Client: The target is a DUF4939 domain-containing protein from Boreoeutheria: MEGRVQLIKALLALPLRHRRRRWRNPIPFPETFDGDTDRLPEFIVQTGAYMLVDDTLFSSDALKVTFLITRLTGPALQWVIPYIRKESPLLNDYRGFLAEMKRVFGWVEDEDF

The starting design is a 65-residue minibinder: PNWKEFMVKIFAELVKAFADRYGLSFEEVVINFAEDLDPEDEEGREILMEILAQVLEKLEEEENQ

Folding the sequences together gives this model.
């Protein structure tokens, strides 16, 4: 168990040899999202387009949400950790998860900003 | 409830799906997911690394069965 974490860390420390070139999807692999409100619409569009092209891969809401979690970093990843720890129903609800992200990171309630 | 077992189960399904879709080993898929983790976010990174490590062990055991 612990040895596998160290193996992953060691592999990450090496320069990866173009591993993404075997990642053949016409839609680019979605960029990570760090909680920047200005980037949330692009994140939703990029991840949604990726899942649409590989629809057989994303056969359940849990798979879709888990994929979104792999794309989170920084403050966005920190935000989702409590949802994971409490086993939130949103982890099995793709549309609900997106709505929560919009509420937390992207929703502006009025025009005076 | 054991939230780590829950996440390992779901992440294992995601890793299998990507491995089958792209003809990659489970290690290659896990590394691709892990390499986007921000090294400055130590707590979130460590949690996901633990989940991904358990996924890899689980899937390799299934492969050897």
């Amino acid at each position: 168990m612990e040895g596998r974490v160290q193996l992953i860390k060691a592999l990450l420390a090496l320069p990866l040899r173009h591993r993404r070139r075997r990642w053949r999807n016409p839609i680019p692999f979605p960029e990570t999202f760090d909680g920047d409100t200005d980037r949330l619409p692009e994140f939703i569009v990029q991840t949604g387009a990726y899942m649409l092209v590989d629809d057989t891969l994303f056969s359940s809401d849990a798979l879709k949400v888990t994929f979104l979690i792999t794309r989170l970093t920084g403050p966005a990843l920190q935000w989702v950790i409590p949802y994971i720890r409490k086993e939130s129903p949103l982890l099995n609800d793709y549309r609900g998860f997106l709505a929560e992200m919009k509420r937390v990171f992207g929703w502006v309630e009025d025009e005076d900003f | 409830p054991n939230w780590k077992e829950f996440m390992v189960k779901i992440f294992a399904e995601l890793v299998k799906a990507f491995a089958d879709r792209y003809g990659l080993s489970f290690e290659e898929v896990v590394i691709n997911f892990a390499e986007d983790l921000d090294p400055e976010d130590e707590e979130g990174r460590e949690i996901l690394m633990e989940i991904l490590a358990q996924v890899l062990e689980k899937l390799e055991e299934e492969e050897n069965q």

What is the site like?

Consultant: It is largely helical, with hydrophobic patches around target residues I8, F67 and I84, and charged groups including D54, R71 and E87. All structures and outcomes here are computed predictions, not experimental measurements.

Client: What does P1S do? The binder's P1 only grazes target E87.

Consultant: Predicted affinity is higher, and this candidate becomes the parent. Serine also just brushes E87, so local contacts don't explain the gain. Elsewhere, binder F18 and Y22 shift from target W23 to I27, and binder N32 meets target F29.

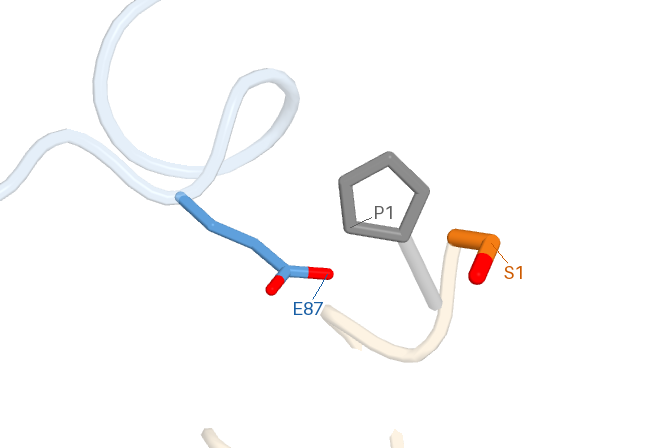
P1S beside target E87, with the old side chain gray, the new one orange and the target's residues blue. Only one of the repeated predictions is pictured each time, with dashes for its possible hydrogen bonds; a bond that most other predictions lack is treated as absent in the text.

Client: And W3Y+A53D? W3 lies against target I84, R85 and E87, with a backbone hydrogen bond to E87, while A53 touches target I8 and K9.

Consultant: Predicted affinity is much lower. Y3 loses E87, and D53 meets target V5 instead. A smaller ring or a charge near hydrophobic residues could be responsible; this pair cannot separate them.

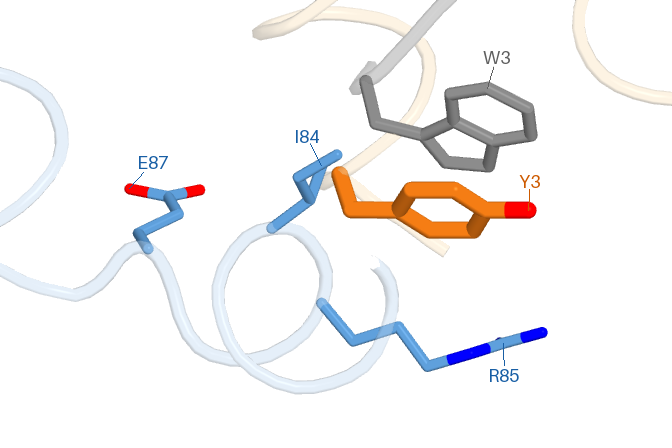
W3Y with target I84, R85 and E87.

Client: Binder E43 forms a salt bridge with target R85. How does E43D fare?

Consultant: It has lower predicted affinity. Aspartate loses the bridge and only skims target Q78, probably because it is one carbon shorter.

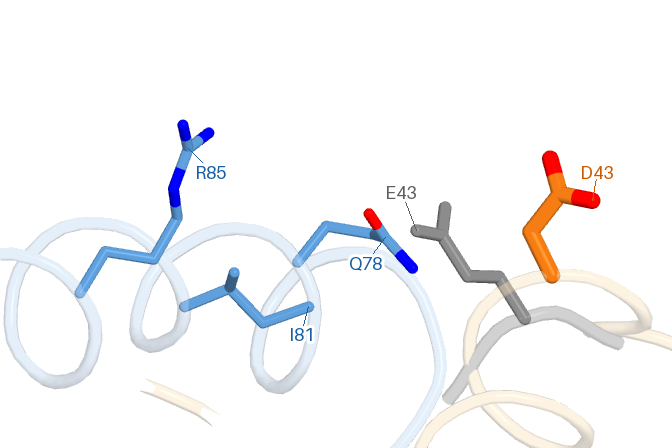
E43D with target Q78, I81 and R85.

Client: What about W3Y alone, at that contact with target I84, R85 and E87?

Consultant: Predicted affinity is far lower, even without A53D. Tyrosine keeps all three neighbors and the backbone hydrogen bond, which suggests that tryptophan's broader ring covers this surface better.

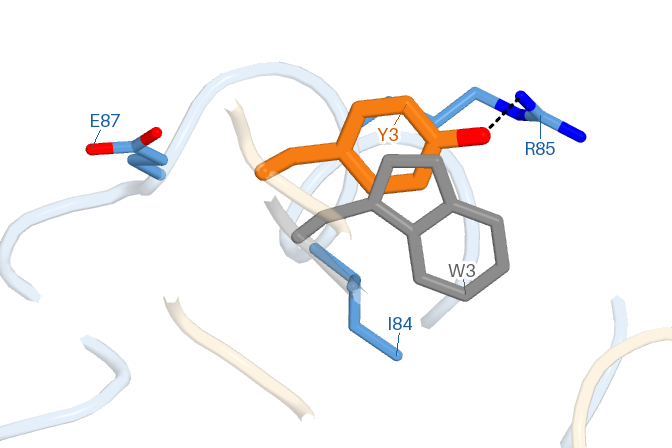
W3Y beside target I84, R85 and E87.

Client: Binder E27 has no stable target partner in this parent. What happens with E27W?

Consultant: Predicted affinity comes out lower. Tryptophan reaches target L7, I8 and L11, but binder F18 and Y22 slip from target I27 back to W23. The bulk may disturb the overall fit, though that shift also accompanies unrelated mutations.

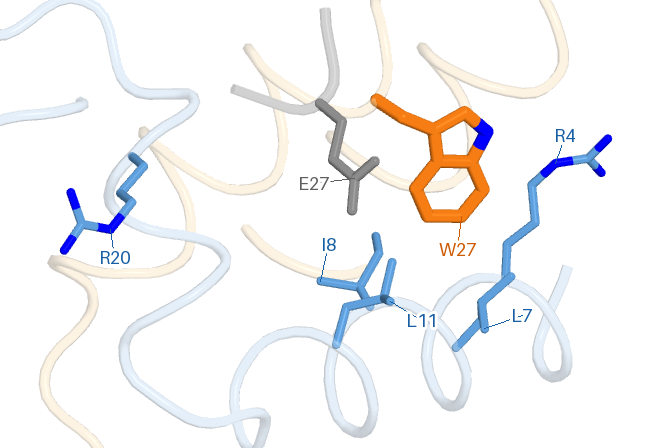
E27W with target L7, I8 and L11.

Client: And F18G+L24D? F18 nestles among target I27, F29, Y50, L57, F58 and F67; loop residue L24 touches target P26 and I27.

Consultant: Predicted affinity is much lower, and the binder cannot be placed reliably. Glycine presumably empties an aromatic pocket and loosens the helix, while aspartate brings charge to a nonpolar contact. Their separate effects are unknown.

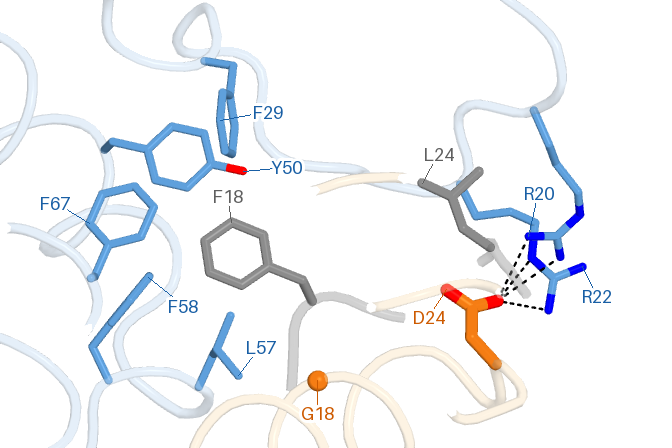
F18G+L24D with target F29, Y50, L57, F58 and F67.

Client: What of F6K+Q54E? F6 rests on target L91, and Q54 on target V5.

Consultant: This candidate has higher predicted affinity and becomes the parent, retaining P1S. K6 forms a salt bridge with target E87, while E54 makes no lasting contact. The new charge pair is a plausible reason, but neither mutation appears alone.

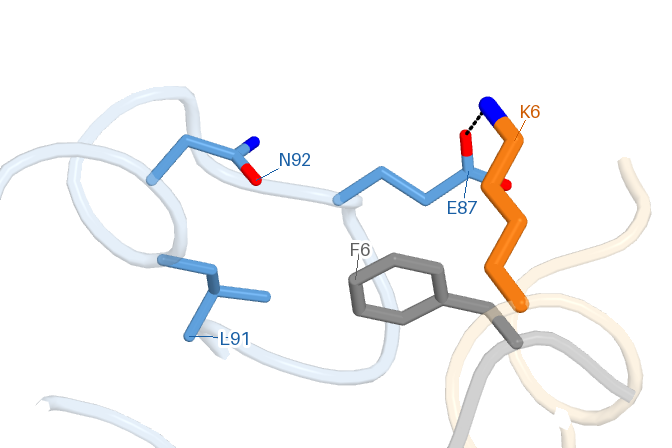
F6K with target E87, L91 and N92.

Client: How about F33Y+R45P? F33 touches target F29, F67 and T70, and R45 hydrogen-bonds to the backbone of target L12.

Consultant: Predicted affinity is about the same, so the parent stays. Y33 keeps only T70, and P45 meets target L77. The contacts don't explain why these losses, and a proline in a helix, are tolerated.

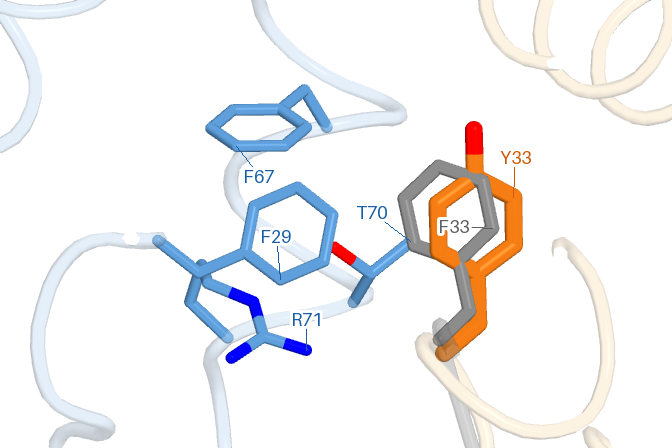
F33Y with target F29, F67, T70 and R71.

Client: And W3N+Y22V? W3 covers target I84, R85 and E87; Y22 leans on target I27 and P28 and hydrogen-bonds to Y50.

Consultant: The pair gives far lower predicted affinity, with no dependable bound arrangement. Given W3Y, losing the large ring is a likely contributor, although valine may add to the cost.

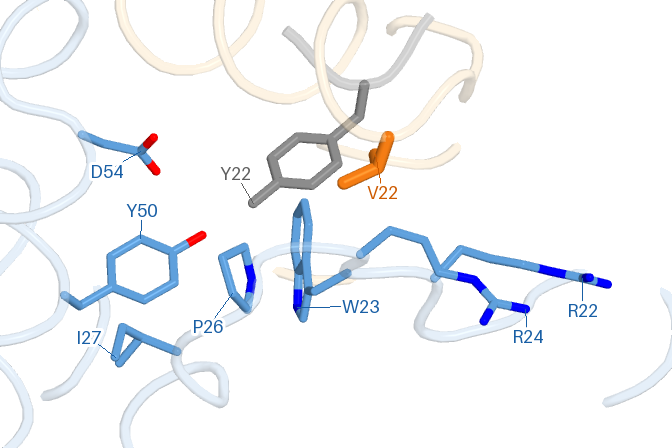
Y22V with target W23, I27, Y50 and D54.

Client: What does F11N+R21L do? F11 sits on target T66 and T70, while R21 touches target L57 and forms a salt bridge with D54.

Consultant: Predicted affinity is much lower, and the binder's position is uncertain. Asparagine gives up hydrophobic surface and leucine cannot pair with a charge, so either could be costly.

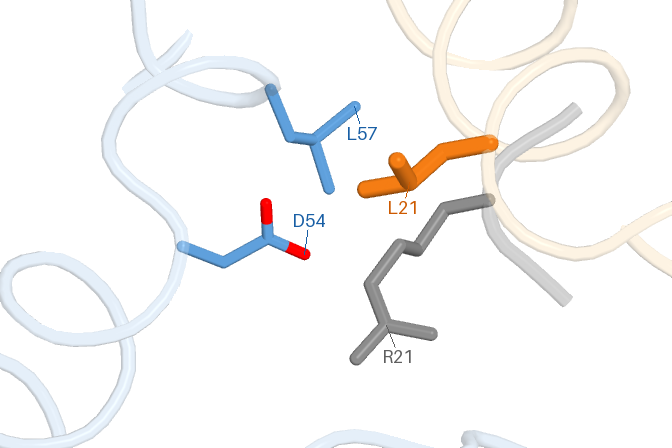
R21L with target D54 and L57.

Client: And D38S+M49F? Loop residue D38 hardly reaches target T73 and G74, and M49 contacts target L12.

Consultant: Predicted affinity is essentially unchanged, and neither mutation is kept. S38 grazes T73, while F49 spreads over target I8, K9 and L12. Losses elsewhere, including binder F18 against target Y50, may offset the added packing.

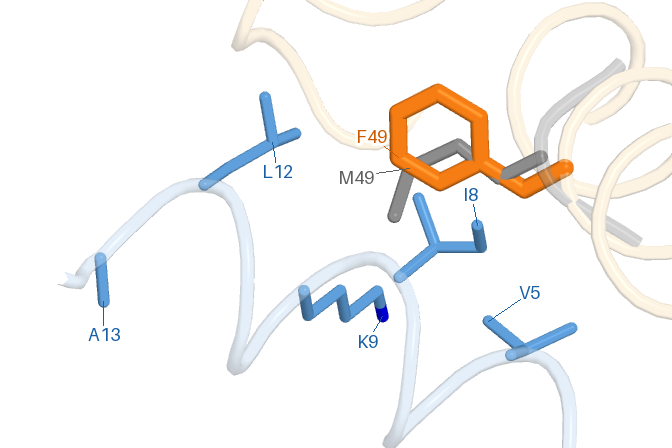
M49F with target I8, K9 and L12.

Client: How does L14Y+R21K compare? L14 fits against target L63, T66 and F67, and R21 pairs with target D54.

Consultant: Its predicted affinity is far lower, and no trustworthy placement emerges. Tyrosine may be too large and polar for leucine's space, or lysine may not reproduce arginine's geometry despite keeping the charge.

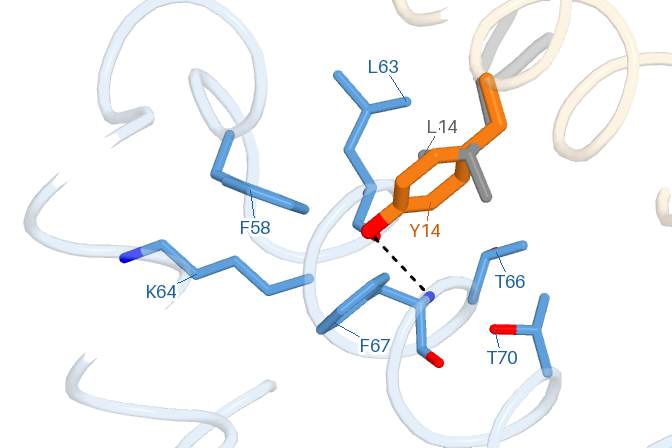
L14Y with target L63, T66 and F67.

Client: What about M7Y+Y22V? M7 touches target I84, and Y22 meets target I27, P28 and Y50.

Consultant: Predicted affinity is much lower. Y7 keeps I84 and hydrogen-bonds to target T66, while V22 moves to target W23. Binder K6 loses its packing against E87, and binder I10 leaves target L63 and T66, suggesting a displaced first helix.

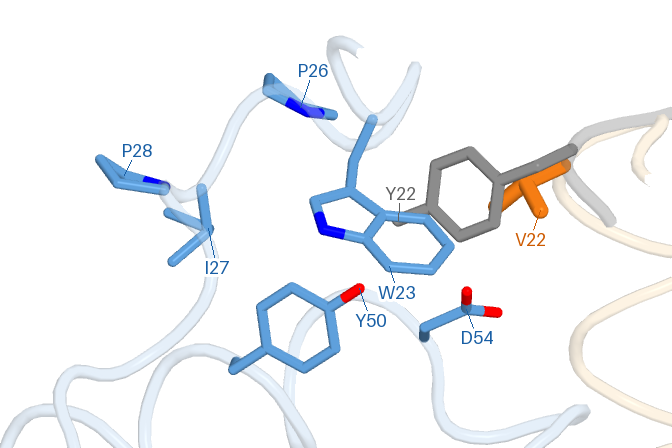
Y22V with target W23, I27, P28 and Y50.

Client: And W3R+K6H? Both original residues contact target E87, K6 through a salt bridge, and W3 also covers target I84 and R85.

Consultant: Far lower predicted affinity results, without a reliable model of the complex. Arginine could in principle pair with E87, but probably cannot replace tryptophan's packing. Histidine, being mostly neutral, is also a poorer salt-bridge partner than lysine.

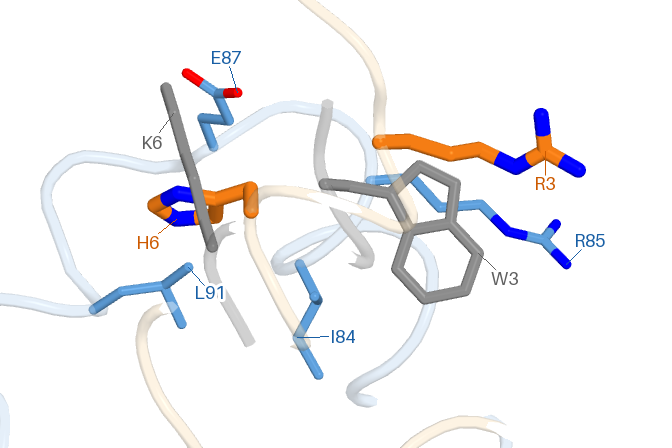
W3R+K6H with target I84, R85, E87 and L91.

Client: What does Y22V do alone, given tyrosine's contacts with target I27, P28 and Y50?

Consultant: Predicted affinity is lower. Valine exchanges those partners for target W23, and its branched side chain may suit this helical position poorly. The drop is smaller than with W3N or M7Y alongside, implying that each adds its own penalty.

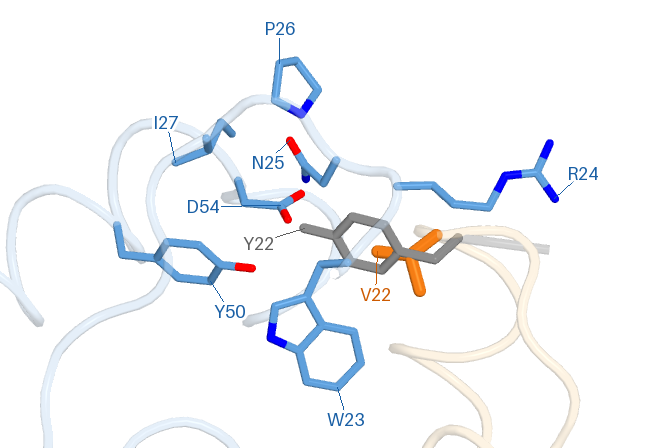
Y22V with target W23, N25, I27 and Y50.

Client: And Y22S+E27V? Y22 has those same partners, and in this parent E27 touches target I8 and forms a salt bridge with R4.

Consultant: Predicted affinity holds roughly level, and the parent stays. S22 contacts target W23, V27 brushes target L11, and binder E35 gains target R17. Tyrosine is therefore replaceable in this setting: serine may fit better than valine, or E27V may compensate.

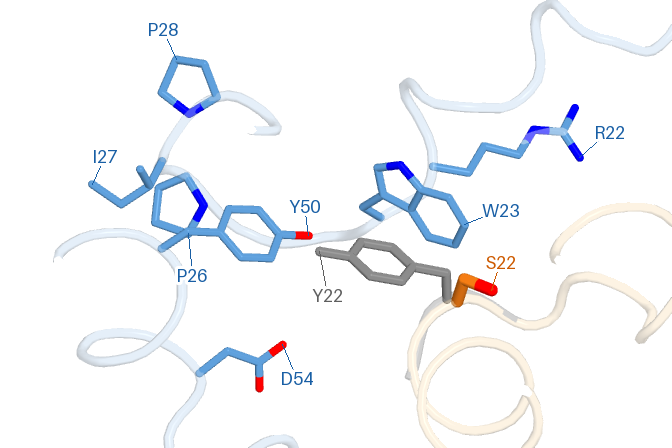
Y22S with target W23, I27, P28 and Y50.

Client: Which candidate is best overall?

Consultant: P1S+F6K+Q54E, whose predicted affinity is much higher than the starting design's: SNWKEKMVKIFAELVKAFADRYGLSFEEVVINFAEDLDPEDEEGREILMEILAEVLEKLEEEENQ

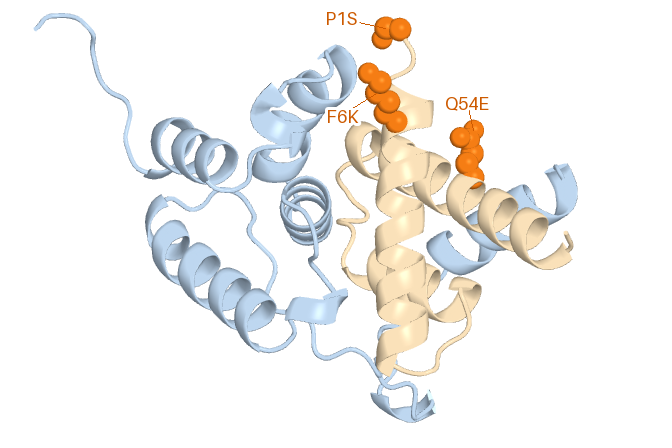
The whole final complex, with the target pale blue, the binder pale orange and side chains that differ from the start as orange spheres.

Client: What does this target want from a binder?

Consultant: The predictions favor a first helix with a closely fitted hydrophobic face. The clearest case is tryptophan at binder position 3, against target I84, R85 and E87. They also favor keeping M7 by target I84, aromatic F11 on target T66 and T70, aliphatic L14 by target L63 and F67, and F18 in the aromatic pocket, although that evidence comes from paired mutations.

Along that face, they favor positive side chains opposite the target's acids, K6 for E87 and R21 for D54, again judging from pairs. Serine is preferred to proline at binder position 1, and position 43 does better with glutamate's reach toward target R85.

The predictions argue against shrinking the hydrophobic anchors, or placing tyrosine at binder position 7 or 14, valine at 22 or tryptophan at 27. Extra packing near target I8 does not by itself bring higher predicted affinity.